Antibody Fv variants against a DUF721 domain-containing protein

The starting design is an antibody Fv that sits on a largely helical surface of its target, a DUF721 domain-containing protein from Bacteroidota. All structures and binding effects described here are predicted by computation, not measured in a laboratory.

Target sequence: MAKRNNLIKLGDAIDQLFKQEKLDVKISQFTVKNGWKDIVGEVIAKSTTEIFFNDKTIFVALNSAALKHELSFRKEEIVTSVNKFCGYKLIEHIVIK

Starting design: VH: QVQLQESGPGLVKPSETLSLTCTVSGFSVSKAHWHWVRQAPGKGLEWLGVIYASGKTNYNTPFTSRLTISVDTSKNQFSLKLSSVTAADTAVYYCARDHMGKLDHWGQGTLVTVSS VL: EIVLTQSPDFQSVTPKEKVTITCRASQSVGVFLHWYQQKPDQSPKLLIKHADTLESGIPSRFSGSGSGTDFTLTINSLEAEDAATYYCQQSGAFPYTFGQGTKLEIK

The predicted pose of the binder on its target:
Amino acid sequence: MAKRNNLIKLGDAIDQLFKQEKLDVKISQFTVKNGWKDIVGEVIAKSTTEIFFNDKTIFVALNSAALKHELSFRKEEIVTSVNKFCGYKLIEHIVIK
Amino acid sequence: QVQLQESGPGLVKPSETLSLTCTVSGFSVSKAHWHWVRQAPGKGLEWLGVIYASGKTNYNTPFTSRLTISVDTSKNQFSLKLSSVTAADTAVYYCARDHMGKLDHWGQGTLVTVSS
Amino acid sequence: EIVLTQSPDFQSVTPKEKVTITCRASQSVGVFLHWYQQKPDQSPKLLIKHADTLESGIPSRFSGSGSGTDFTLTINSLEAEDAATYYCQQSGAFPYTFGQGTKLEIK
């Protein structure tokens, strides 16, 4: 009985940590979406039609073929800038659509 | 280690074409974007244009009708041609590597004087 | 095109003093703002990339700050070898543009 109660309390604490981590990631993703212009500037932000996340990948849709081509050579720069904006490694990859 | 070196004539007559070559060593010209920047004597830096790794170019607005930037991958070089030059085109011309949006390697520069 | 305006155009400074140079963009460039040093008769050298990140091999007395439209280059405890012209450059839009430059001289 005491052992089972301690295991239940530990399980609850682990679950609470996972919930907090998921909330922190969602807050950071929202912060990146709202701060996109502050990361990439007005020209890129105006061309951006959609931003969404899946796991550690950010997906960015652009309405300019020329800008898509340019940014394909700057992927590492954008990943570094997003993570710096968040203060930790939120993403590992970017896909430009 | 990446090195860039500009070469070409130091004197060009008005109305003629200024032609410069940048020789790249220690890095493949096909793997970065390459820029030309100039500086008139006693003046600031003026961005002329870029050629992408893809071969596509972008030129600063005043130069769109006169400027051509090209790449020769077999020689690991890229070049600049500026047509119809005047005394206002007298400057030190720099080639530079664009990596991740910044110009992290520059050539030593070469002075081109436009004079009769 | 995005105009970058530096301030001041010129400053004569005493060694060991703190120096601040500003760069204002006519529209937001996000963090895509870089700083270069050009000593007399030399090519420009990259100092600060992406507003605040020190390039490898650059002394720690140099620092950068800002995002969007307002940027600052700071030299803490100026040294004689820092006499040069400093330029900001943006890569947030084509054409890439430079500020007009800030010349620092030693008193």

Numbering is sequential along each chain, and binder residues are marked heavy or light. Heavy His33 and Ser54 rest against target Phe73, and heavy Met100 against target Glu76 and Glu77. In CDR-L1, light Ser28 and Val31 pair backbone to backbone with target Glu42 and Ile39, while light Phe32 covers target Val40 and Glu77. Light His50 hydrogen-bonds to target Glu77, and light Asp52 and Thr53 hold target Lys84. In CDR-L3, light Ser91, Ala93 and Phe94 meet target Arg74, Val43 and Glu70, respectively. Each mutant is built on and compared with the incumbent, the best design so far.

Predicted affinity after light p.Val31Gln + p.Gly92Leu is reduced. In the incumbent, light Val31 bonds to the backbone of target Ile39, and light Gly92 grazes target Val43 and Ile44. The mutant cannot be placed reliably. Leucine may crowd the target helix, but the effects of the two swaps cannot be separated.

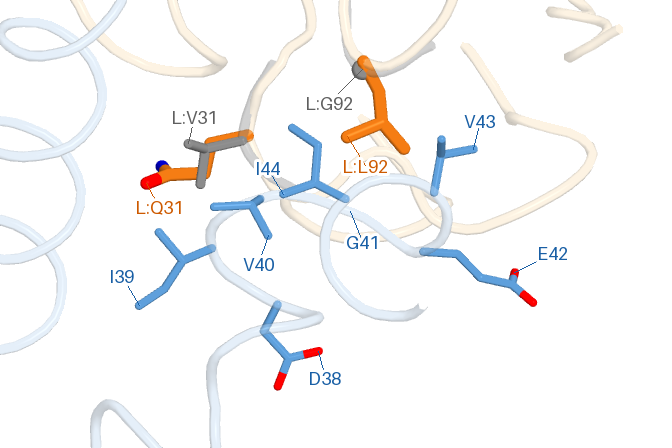
Light p.Val31Gln + p.Gly92Leu is overlaid on the incumbent's pose beside target Asp38 to Ile44, with old side chains gray, new ones orange and target residues blue. Here and below, any dashes link polar atoms that lie close in one sampled model; the text goes by what most predictions agree on, which may be fewer bonds.

For heavy p.Tyr52Lys, the computed result is a loss of binding relative to the incumbent. The CDR-H2 tyrosine only brushes target Glu70, and although lysine could in principle pair with that carboxylate, no dependable pose emerges. The ring may provide shape that a flexible cation cannot.

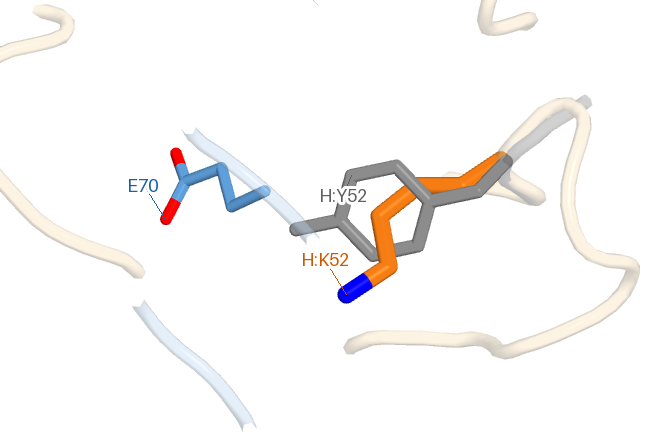
Heavy p.Tyr52Lys is overlaid on the incumbent's pose near target Glu70.

The binder with heavy p.Ser54Asp is predicted to outbind the incumbent by a wide margin and replaces it. Serine contacts only target Phe73, whereas aspartate keeps that contact, lies against target His69 and hydrogen-bonds to it. A carboxylate is a good acceptor for a histidine ring, which probably gives CDR-H2 a firmer anchor.

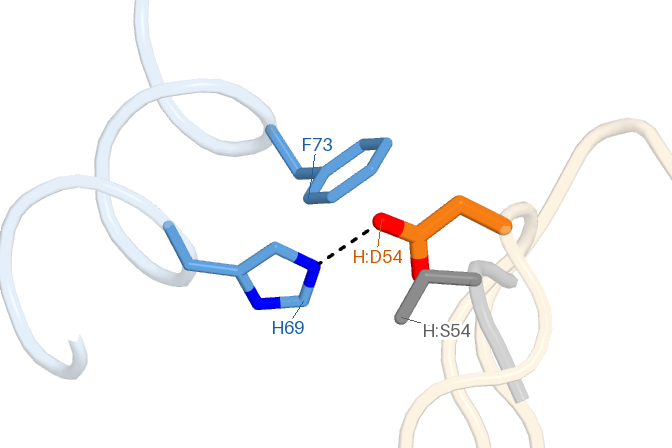
Heavy p.Ser54Asp is shown with target His69 and Phe73.

The modelled complex with heavy p.Gly101Ile + light p.Gly30Arg is far less tight than the incumbent's. Heavy Gly101 skims target Arg74 and Glu77, and light Gly30 skims target Lys37 to Gly41, where a helix runs into a loop. The mutant's placement is uncertain, and either site may lack room for a large side chain.

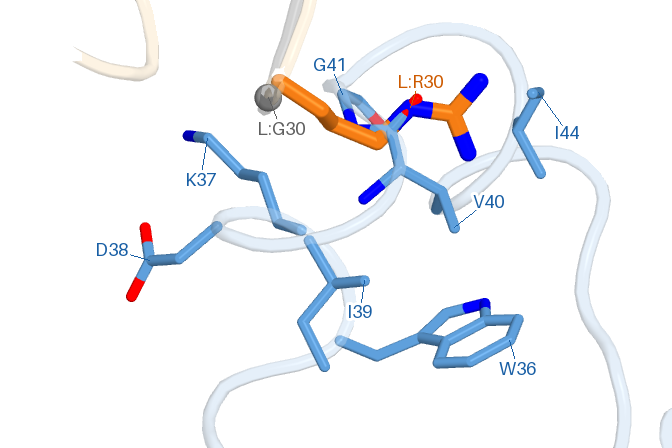
Light p.Gly30Arg is overlaid on the incumbent's pose beside target Trp36 to Gly41 and Ile44.

When heavy p.Met100Asp + light p.Gly30Val is introduced, predicted binding declines sharply, leaving no trustworthy pose. Heavy Met100 lies against target Glu77, which could repel an aspartate, while a branched valine could crowd the helix end beside light Gly30. Either effect might account for the loss.

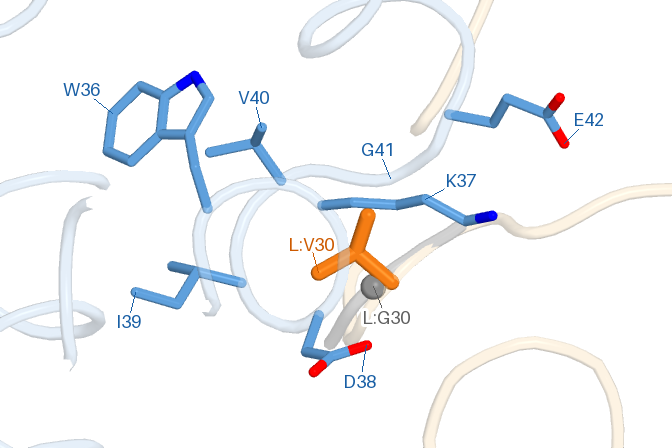
Light p.Gly30Val is overlaid on the incumbent's pose beside target Trp36 to Glu42.

Modified through light p.Phe94Ser, the binder rises in predicted affinity and becomes the incumbent. Phenylalanine presses on target Glu70, whereas serine makes no lasting target contact. No new contact explains the gain, though removing a bulky ring from beside a carboxylate may relieve crowding.

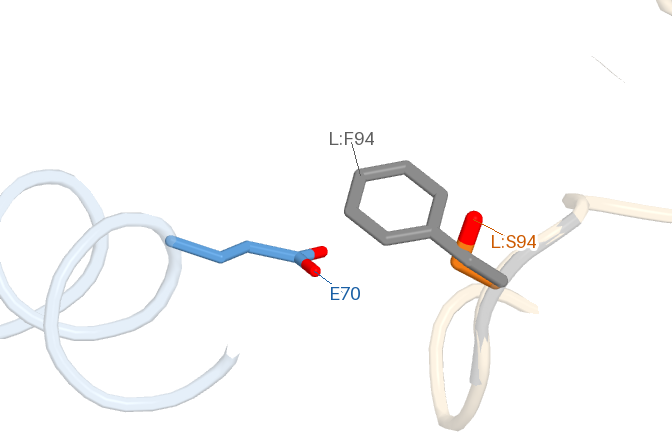
Light p.Phe94Ser is shown with target Glu70.

Expected affinity after heavy p.His33Phe is greatly reduced. The CDR-H1 histidine sits against target Phe73, and the mutant has no reliable pose. An aromatic ring alone thus seems insufficient, and histidine's smaller size or polar nitrogens may matter.

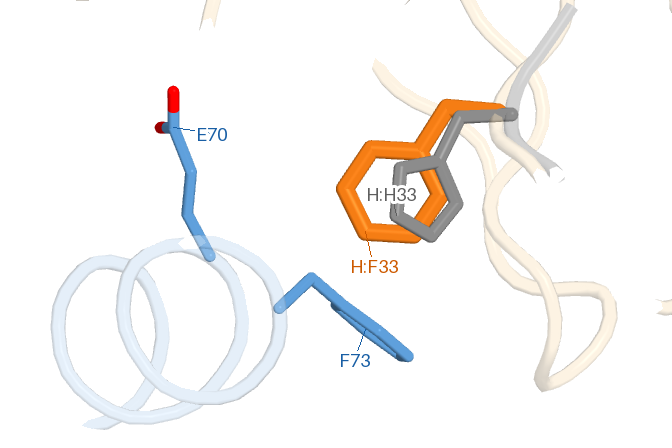
Heavy p.His33Phe is overlaid on the incumbent's pose near target Glu70 and Phe73.

For heavy p.Asp54Ile + light p.Val29Ala, the predicted result is a large loss of binding. Isoleucine cannot reproduce the side-chain hydrogen bond from heavy Asp54 to target His69, and alanine shortens a CDR-L1 residue that lightly touches target Ile39 to Gly41. The missing bond is a plausible cause, but the swaps come together and the new contacts are uncertain.

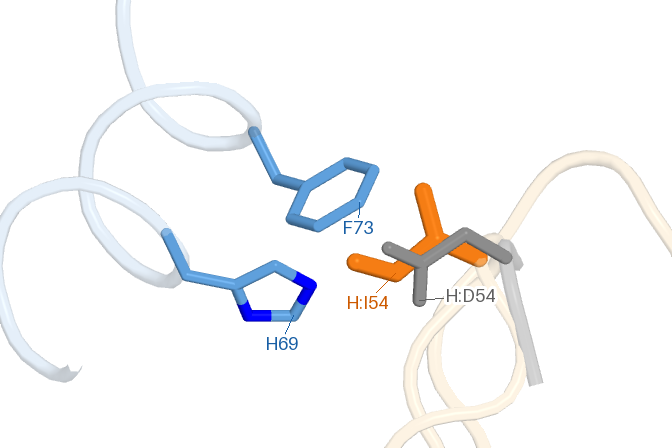
Heavy p.Asp54Ile is overlaid on the incumbent's pose near target His69 and Phe73.

The binder with heavy p.Leu103Phe + light p.Tyr96Arg is computed to outbind the incumbent, and both swaps carry forward. At light 96, a hydrogen bond to target Glu70 becomes a salt bridge, although the arginine also approaches the like-charged target Arg74. Heavy 103 has no persistent target contact before or after. Elsewhere, heavy Tyr52 gains packing and a hydrogen bond with target Glu70, and heavy Met100 picks up target Glu76. Better pairing around target Glu70 may outweigh the repulsion, but an indirect contribution from heavy Phe103 remains possible.

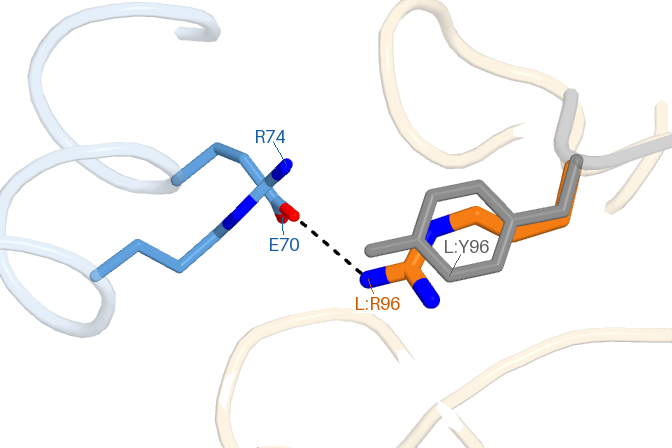
Light p.Tyr96Arg is shown with target Glu70 and Arg74.

The complex with light p.Gly30Arg alone is predicted to be much less tight than the incumbent's. Glycine's glancing approach to target Lys37 to Gly41 gives way to an uncertain pose. This swap therefore suffices for a large loss, probably because a side chain here obstructs the neighboring backbone pairing.

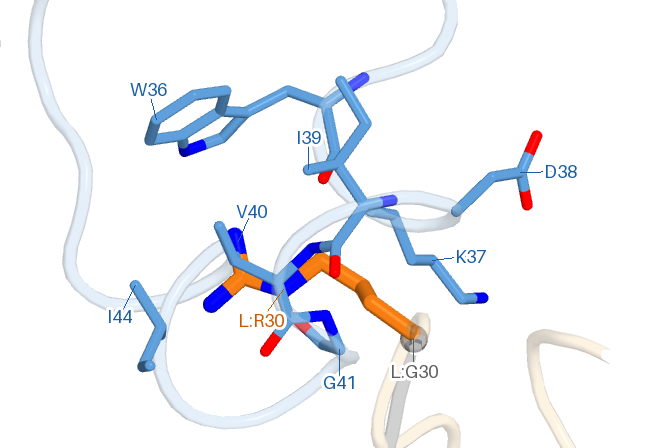
Light p.Gly30Arg is overlaid on the incumbent's pose beside target Trp36 to Gly41 and Ile44.

When heavy p.Lys56Asn + p.Met100Pro is introduced, modelled binding declines steeply. Heavy Lys56 leans on target His69, and heavy Met100 on target Glu76 and Glu77, but the mutant cannot be positioned with confidence. Asparagine may lack the reach of lysine, or proline may distort CDR-H3.

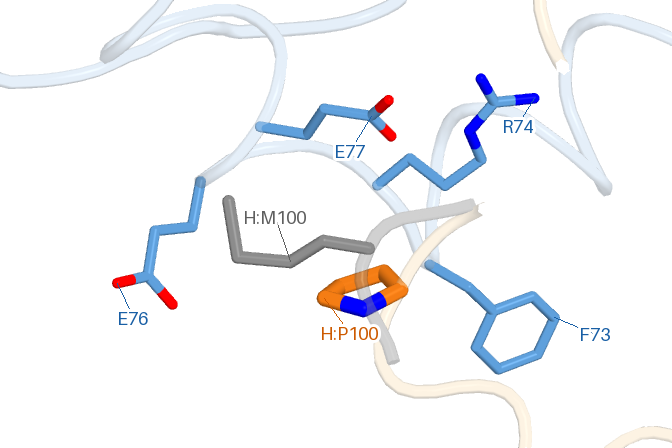
Heavy p.Met100Pro is overlaid on the incumbent's pose near target Phe73, Arg74, Glu76 and Glu77.

With heavy p.Met100Ser + light p.Ser94Leu as the modification, expected affinity rises, and this mutant becomes the incumbent. Heavy Ser100 keeps the contact with target Glu77 but gives up Glu76, while light Leu94 just reaches target Glu70, which serine does not steadily touch. A small polar residue may suit the acidic patch, or leucine may fill space without phenylalanine's bulk. These modest contact changes do not settle which swap helps.

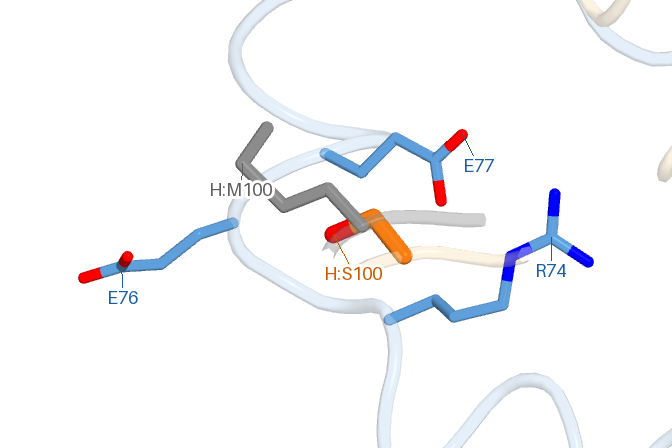
Heavy p.Met100Ser is shown with target Arg74, Glu76 and Glu77.

Computed affinity after heavy p.Ser100Arg + light p.Phe32Arg is greatly reduced. In the incumbent both positions contact target Glu77, and light Phe32 also covers target Val40 and Ile44. The mutant sits differently, with heavy Arg100 against target Asp24 and Tyr88 and light Arg32 salt-bridged to target Glu21. Lost hydrophobic packing or the bulk of the arginines may disfavor the original site, despite its acidic residues.

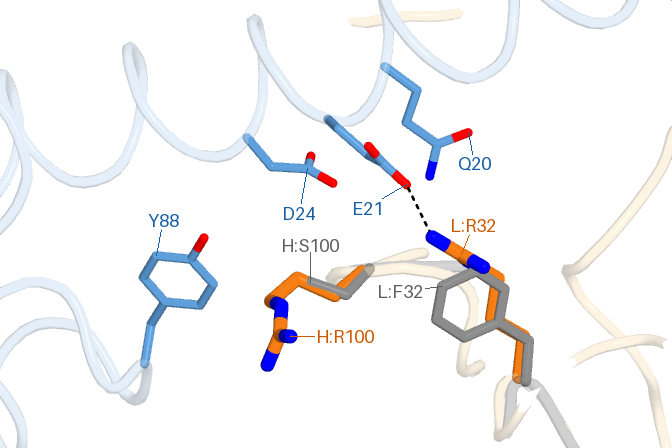
Heavy p.Ser100Arg + light p.Phe32Arg is shown with target Gln20, Glu21, Asp24 and Tyr88, with the incumbent overlaid on the mutant's pose.

For light p.Gly92Glu + p.Leu94Glu, the modelled result is a large loss of binding, with no convincing pose. Light Gly92 borders the hydrophobic target residues Val40, Val43 and Ile44, a poor setting for a charge, and light Leu94 borders target Glu70, which could repel one. Either glutamate may be responsible.

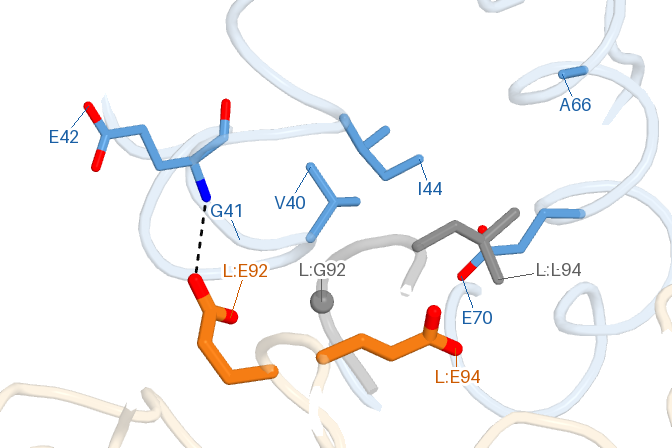
Light p.Gly92Glu + p.Leu94Glu is shown with target Val40 to Glu42, Ile44, Ala66 and Glu70.

The binder with light p.Gln27Arg is predicted to roughly match the incumbent, so the swap is not retained. Both side chains rest against target Glu42. Arginine forms no salt bridge there, which may be why its charge adds nothing evident.

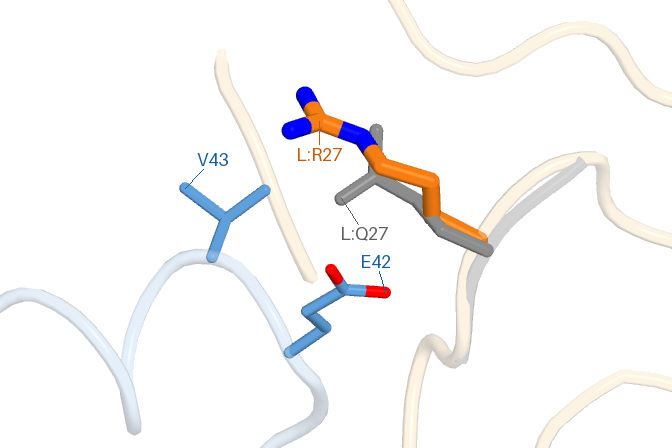
Light p.Gln27Arg is shown with target Glu42 and Val43.

The best design overall differs from the start by heavy p.Ser54Asp + p.Met100Ser + p.Leu103Phe and light p.Phe94Leu + p.Tyr96Arg. It is predicted to bind far better than the starting design, through a confidently modelled interface.

Final design: VH: QVQLQESGPGLVKPSETLSLTCTVSGFSVSKAHWHWVRQAPGKGLEWLGVIYADGKTNYNTPFTSRLTISVDTSKNQFSLKLSSVTAADTAVYYCARDHSGKFDHWGQGTLVTVSS VL: EIVLTQSPDFQSVTPKEKVTITCRASQSVGVFLHWYQQKPDQSPKLLIKHADTLESGIPSRFSGSGSGTDFTLTINSLEAEDAATYYCQQSGALPRTFGQGTKLEIK

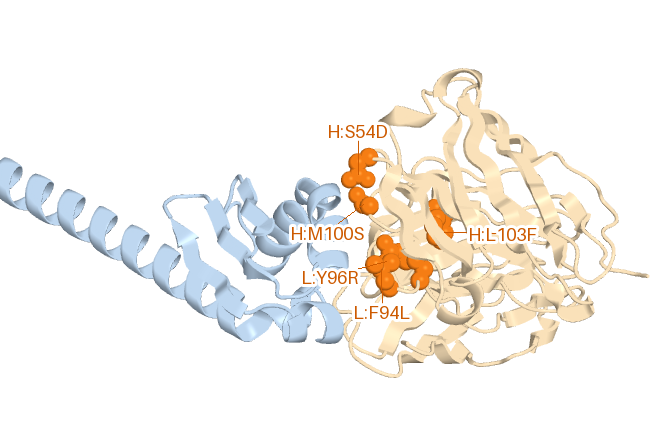
The whole final complex is shown with the target pale blue, the binder pale orange and the side chains that differ from the start as orange spheres.

The predictions favor a binder that surrounds target His69, Glu70 and Phe73. The clearest preference is for a hydrogen-bonding aspartate at heavy 54, alongside histidine at heavy 33 and tyrosine at heavy 52, with heavy Lys56 adding packing. Light Arg96 supplies a countercharge for target Glu70, though its benefit is seen only together with heavy Phe103. Likewise, a small polar serine at heavy 100 and leucine at light 94 are favored as a pair. The light chain carries the rest of the interface: Gly30 appears to leave room for backbone bonds from Ser28 and Val31, Phe32 covers the hydrophobic patch, and His50, Asp52 and Ser91 provide polar partners for target Glu77, Lys84 and Arg74.

The predictions disfavor arginine at light 30, lysine at heavy 52, and phenylalanine at heavy 33 or light 94. With less certainty, because the evidence comes from paired swaps, they also argue against replacing light Gly92 or Phe32, putting a charge or proline at heavy 100, and placing an acidic side chain beside target Glu70.